A histidine on a loop, beside a helical surface of mixed hydrophobic and charged side chains, marks the binding site on this bacterial putative pre-16S rRNA nuclease. The binder is a 66-residue miniprotein that meets it with two helices. All structures here are modeled, so every effect on binding is a prediction, not a measurement.

Target sequence: MNMIMQRDVTGLRTAVRIMAIDYGTKRLGVAISDPGCTMAHPLKTVAVHADGSHMDELLKITTDYEVKRVIVGLPLNMDGSVSEIAREVMSWAQNLEIFLDLPVEFFDERLSSFDAHELLMAHQVRGRKRRKVVDKIAASLILKEYLDTHGS

Starting binder: DPDDEEEEREIRRLTAEFNRRVDELLDEHERNGDDFELFRAMKRAFKRFSRRLRRIRRRFRRLRAQ

Each design makes substitutions in the parent sequence, the leading binder at that point, and is compared with it.

Q: Hypothetically, would D23L/L26E/F49I make the predicted binding worse or better?

A: Far worse, and the parent stays. In the parent, Asp23 hydrogen-bonds to target His123, Leu26 rests against target Val125, Arg130 and Val134, and Phe49 covers target Leu119. The new design cannot be placed reliably, so its contacts are unknown. Putting a charge among the valines is plausibly costly, but no substitution can be singled out.

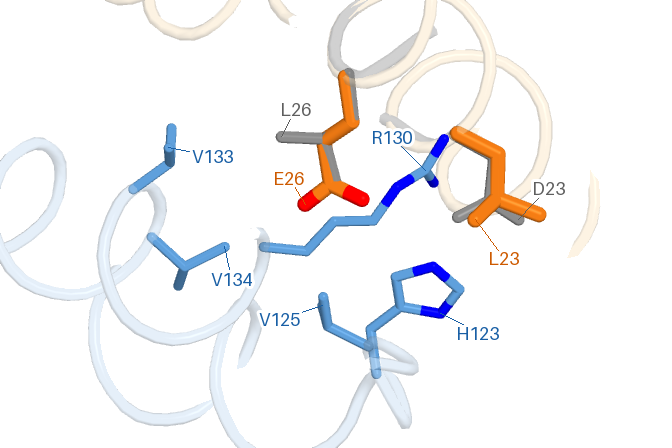
L26E and D23L overlaid on the parent's pose near target His123, Arg130 and Val134, with old side chains gray, new ones orange and target residues blue. In every panel, a dashed line is a polar contact in that particular model; the text counts only contacts that most of the models share.

Q: What does F46V do to predicted affinity for the target?

A: It raises it, and this design becomes the parent. Valine, like phenylalanine, touches target Ala116. Binder Phe49 now reaches target Asp115 and Ala116, and binder Leu53 reaches Asp115, although contacts with target Val125 and Ile137 are lost elsewhere. The smaller side chain may let the second helix settle closer.

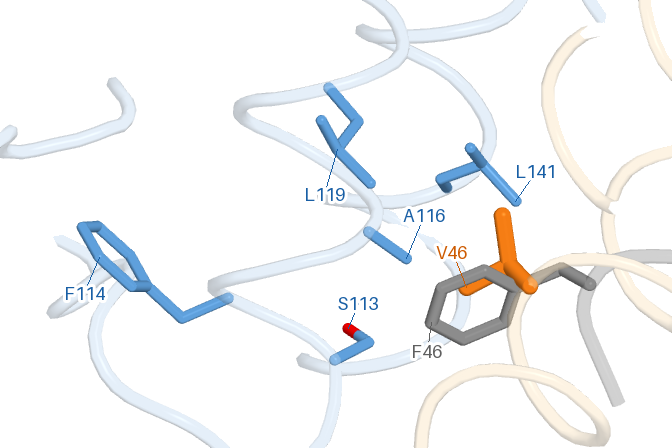
F46V with target Ser113, Ala116 and Leu119.

Q: Would K43W be considered an affinity-maturing change?

A: Yes, the predicted gain is large, and Trp43 is carried forward. The lysine touches target Leu141, whereas tryptophan spans Leu141, Lys144 and Glu145. Binder Lys47 also gains a salt bridge to Glu145, and binder Asp35 meets target Pro42. The broad ring probably suits the leucine and the aliphatic stems of its charged neighbors, while removing a positive charge near Lys144.

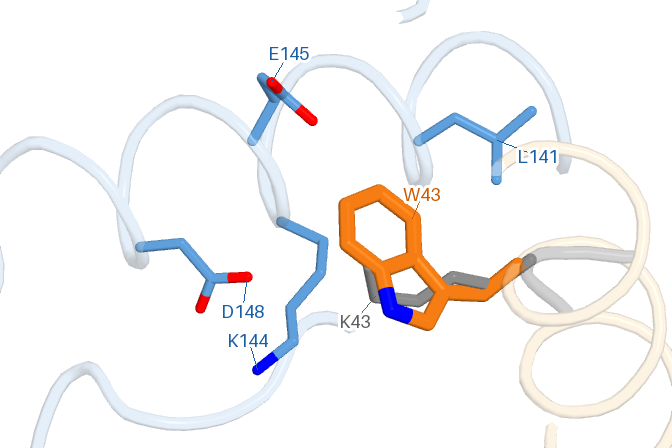
K43W with target Leu141, Lys144 and Glu145.

Q: Would E30R/M42L/W43F make the modeled binding worse or better?

A: Far worse, so the parent is kept. Arg30 replaces a salt bridge to target Arg130 with a like charge. Leu42 keeps target Ile137 but loses Leu120, and Phe43 keeps target Leu141 and Lys144 but loses Glu145. Repulsion and thinner packing could both contribute, and a new hydrogen bond from binder Arg54 to the backbone of target Ser112 does not compensate.

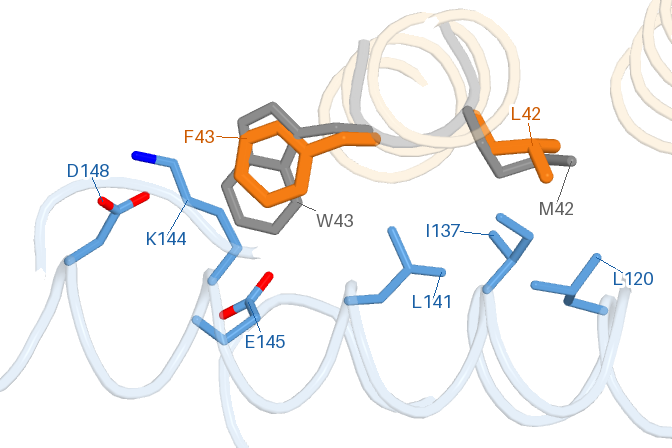
W43F and M42L with target Leu120, Ile137, Leu141 and Glu145.

Q: What does E30D/F36Q/F39H do to computed affinity?

A: It raises it, and all three substitutions enter the parent sequence. Asp30 keeps the salt bridge to target Arg130. Gln36 trades packing against target Met39 and His41 for hydrogen bonds to His41 and the backbone of Ala40. His39 gives up target Ala40 but stays against Pro42, Ser140, Leu141 and Lys144, adding a hydrogen bond to Ser140. Binder Asp35 loses target Pro42. Polar groups seem to suit this patch, though the gain belongs to the set.

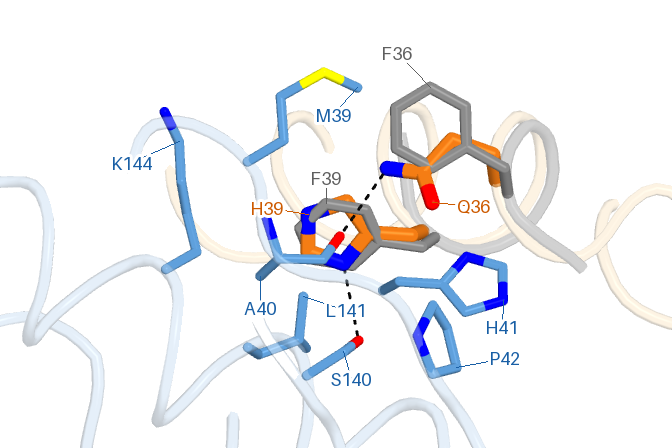
F39H and F36Q with target Ala40, His41, Pro42 and Ser140.

Q: Is F49Y expected to mature affinity?

A: No, predicted affinity stays about flat, and Phe49 remains. Either ring lies across target Asp115, Ala116 and Leu119. The added hydroxyl makes no new hydrogen bond to the target, which may be why it brings nothing.

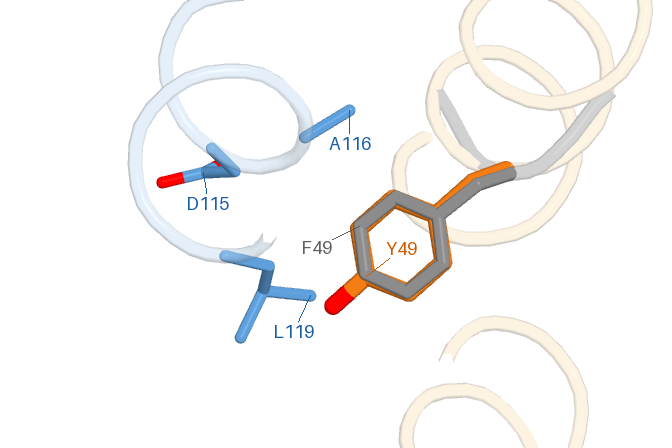
F49Y with target Asp115, Ala116 and Leu119.

Q: Hypothetically, would P2I weaken or strengthen the predicted binding?

A: Neither to any clear degree, and the parent stands. Position 2 sits at the start of the binder's first helix, where neither proline nor isoleucine makes lasting contact with the target.

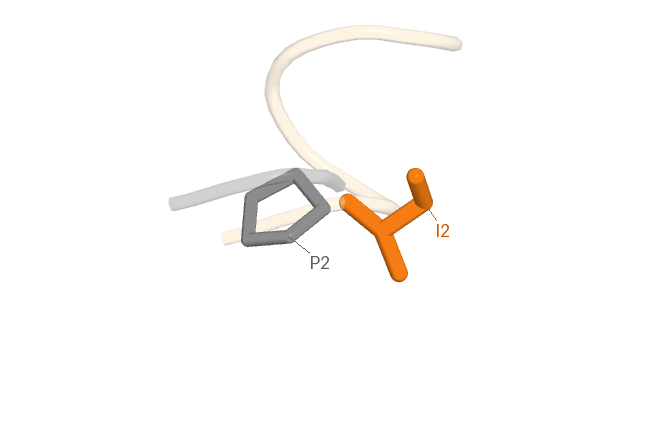
P2I, with no target residue near enough to draw.

Q: What does N19L do to modeled affinity?

A: It leaves it about the same, so Asn19 stays. Leucine still touches target His123 but cannot hydrogen-bond to it as asparagine does. Binder Phe18 gains target Ala116 while binder Val22 loses His123, so the changes may roughly cancel.

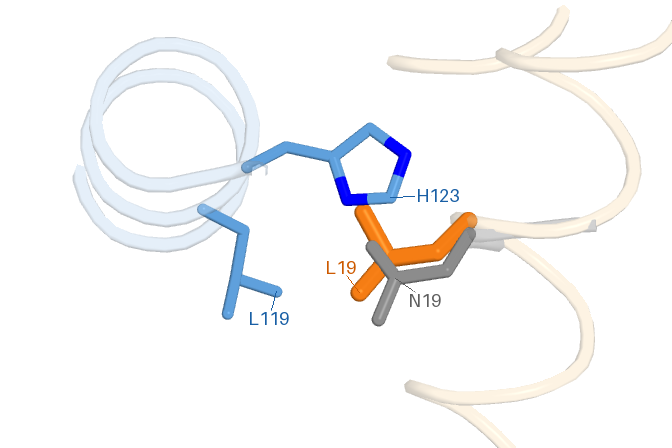
N19L with target Leu119 and His123.

Q: Would L38H count as affinity maturation in the prediction?

A: No, it erodes predicted affinity severely, and Leu38 is retained. Leucine, on the second helix, sits against target Ile137, whereas histidine loses that contact and touches Val133 instead. A polar ring is probably a poor partner for these hydrophobic side chains. Unlike binder His39, it forms no hydrogen bond to the target in return.

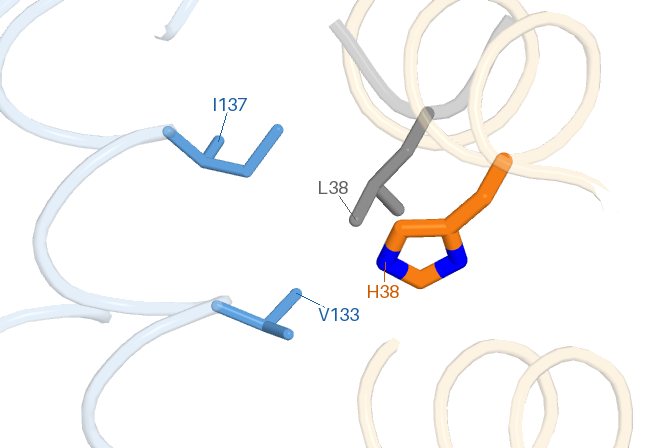
L38H with target Val133 and Ile137.

Q: Would T15N make the computed binding worse or better?

A: Neither, and the parent is unchanged. Threonine and asparagine both touch target Leu119 from the first helix, and binder Phe18 picks up target Leu120 without evident benefit. Either small polar side chain appears adequate here.

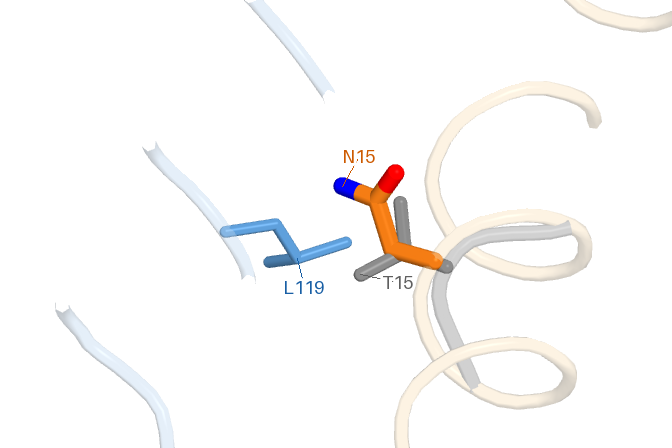
T15N with target Leu119.

Q: What does Q36F do to predicted affinity?

A: It leaves it essentially alone, and Gln36 stays. Restoring phenylalanine exchanges the hydrogen bonds to target Ala40 and His41 for packing against Met39 and His41, while binder His39 loses target Leu141. Both chemistries seem acceptable, which suggests that the earlier gain from E30D/F36Q/F39H depends more on the other two substitutions.

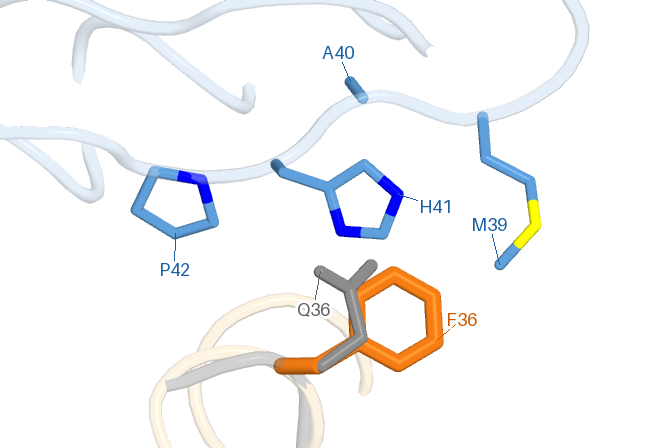
Q36F with target Met39, Ala40 and His41.

Q: Is L53Q predicted to be an affinity-maturing change?

A: No, modeled affinity holds roughly level, and Leu53 remains. Glutamine keeps leucine's contact with target Asp115 and adds a hydrogen bond to it, but binder Arg57 loses its salt bridge to the same aspartate. One polar interaction apparently just replaces another.

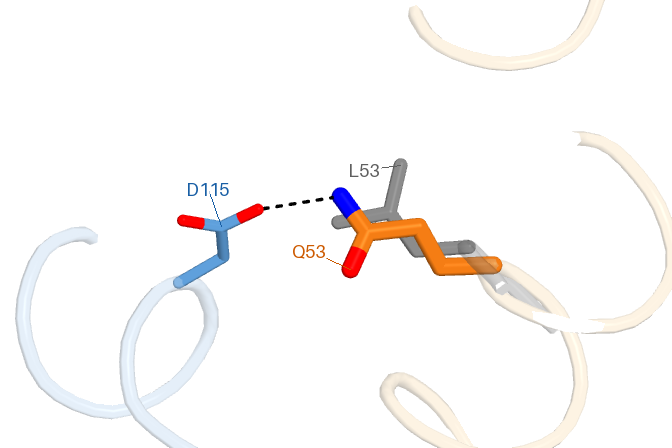
L53Q with target Asp115.

Q: Hypothetically, would D27W hurt or help the predicted binding?

A: Neither appreciably, and Asp27 is kept. The aspartate forms a salt bridge with target Arg130, which tryptophan only grazes. That bridge looks dispensable, perhaps because binder Asp30 also pairs with the arginine.

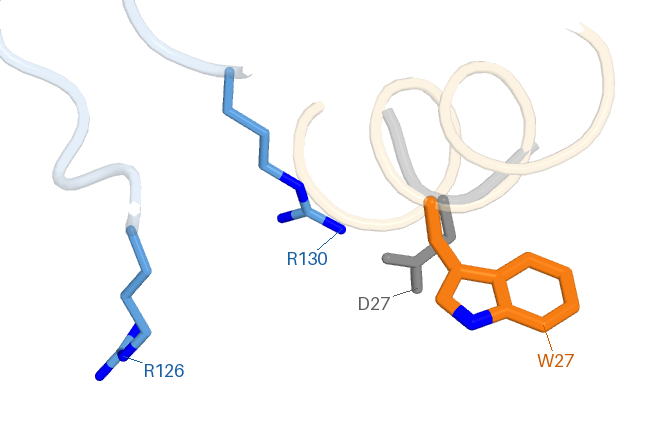
D27W with target Arg126 and Arg130.

Q: What effect does A41K have on computed affinity?

A: Little or none, so the parent stays. Although binder position 41 lies between interface residues of the second helix, neither alanine nor lysine engages the target consistently. The added charge presumably points elsewhere.

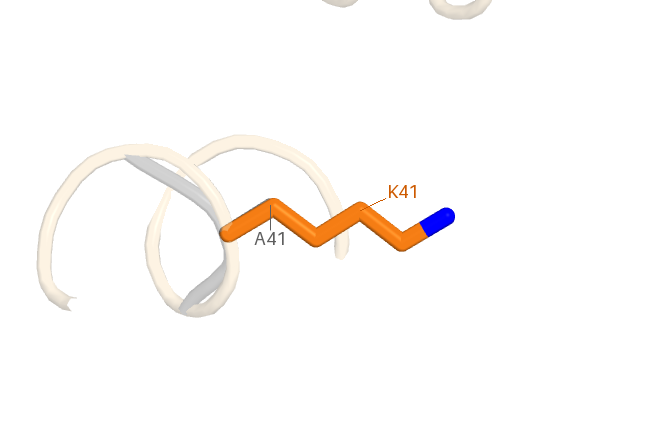
A41K, with no target residue near enough to draw.

Q: Would R54D be expected to mature affinity?

A: No, the prediction hardly moves, and Arg54 remains. The arginine only brushes target Ser112, and aspartate has no persistent contact. Reversing a charge this peripheral seems to matter little.

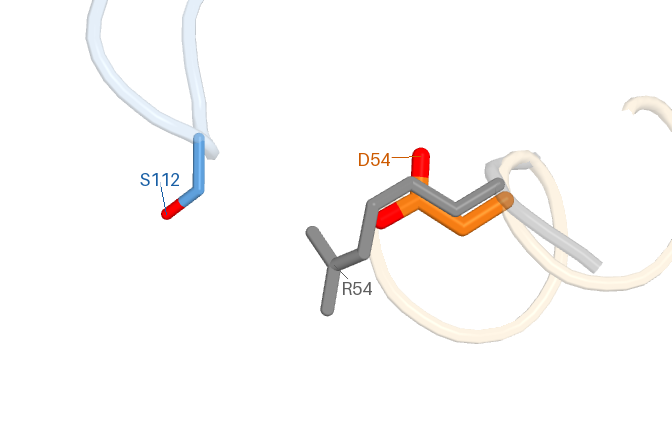
R54D with target Ser112.

Q: Would L14A/N19L/L25I make the modeled binding worse or better?

A: Worse, and the parent is retained. Leu19 again gives up the hydrogen bond to target His123, while positions 14 and 25 have no regular target contact before or after. Binder Phe18, Asp23 and Gln36 gain some packing, but Val22 loses target His123 and Gln36 loses its bond to the backbone of target Ala40. Since N19L alone is neutral, the other substitutions or the combination are implicated. They may disturb the binder's own helix packing, though the contacts do not establish this.

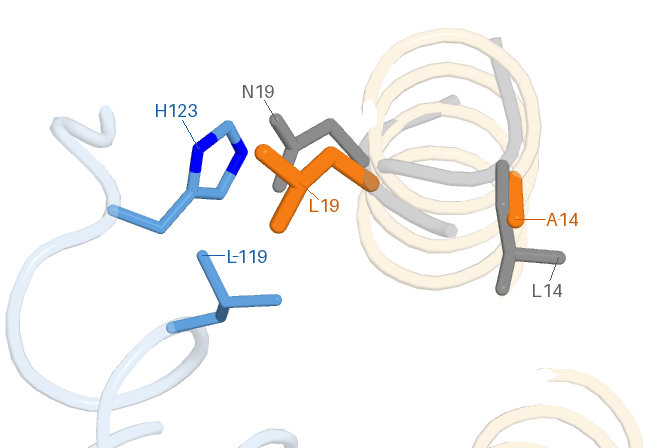
N19L and L14A with target Leu119 and His123.

Q: What does T15N/N19L/F49Y do to predicted affinity?

A: It leaves it much as it is, and the parent stands. Asn15 keeps target Leu119, and Tyr49 keeps Asp115, Ala116 and Leu119. Leu19 touches target Leu119 and His123 but lacks the hydrogen bond, while binder Phe18 gains Ala116 and binder Val22 loses His123. These substitutions are neutral separately and show no added benefit together.

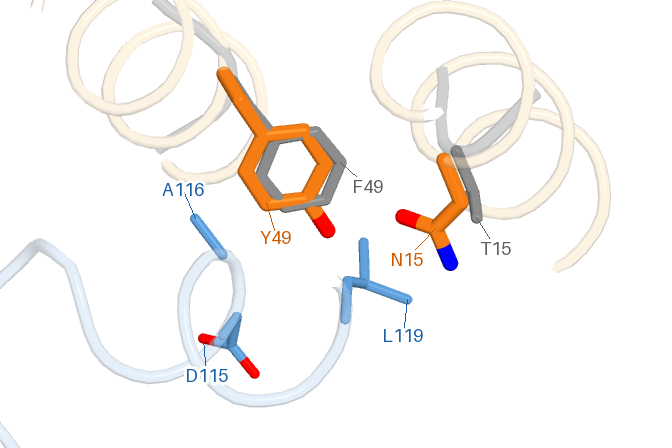
F49Y and T15N with target Asp115, Ala116 and Leu119.

The best design overall carries E30D/F36Q/F39H/K43W/F46V. It is predicted to bind far better than the starting binder, and its interface is modeled with confidence.

Final binder: DPDDEEEEREIRRLTAEFNRRVDELLDEHDRNGDDQELHRAMWRAVKRFSRRLRRIRRRFRRLRAQ

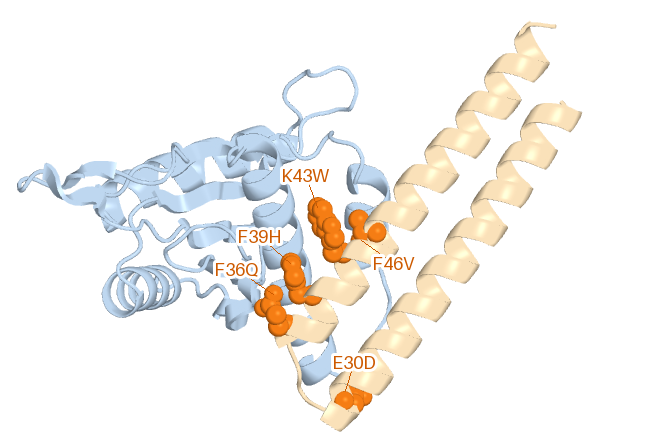
The final complex, with the target pale blue, the binder pale orange and side chains that differ from the start as orange spheres.

The predictions favor a second helix with side chains matched in size and polarity to the target: leucine at 38 against target Ile137, tryptophan at 43 across target Leu141, Lys144 and Glu145, and a compact valine at 46 beside target Ala116. With less certainty, since these positions change only in groups, they favor histidine at 39 bonding to target Ser140, methionine at 42 reaching target Leu120 and Ile137, and, on the first helix, leucine at 26 against target Val134 and an acid at 30 facing target Arg130.

Binder position 49 accepts either phenylalanine or tyrosine over target Leu119, and position 36 either glutamine or phenylalanine beside target His41. Positions 2, 15, 19, 27, 41, 53 and 54 each tolerate the alternative tried. The predictions argue most directly against a polar ring at 38, a bulky ring at 46 and lysine at 43. They also suggest avoiding charge at 26 and positive charge at 30, and caution against changing leucines 14 and 25 together even though neither holds a contact with the target.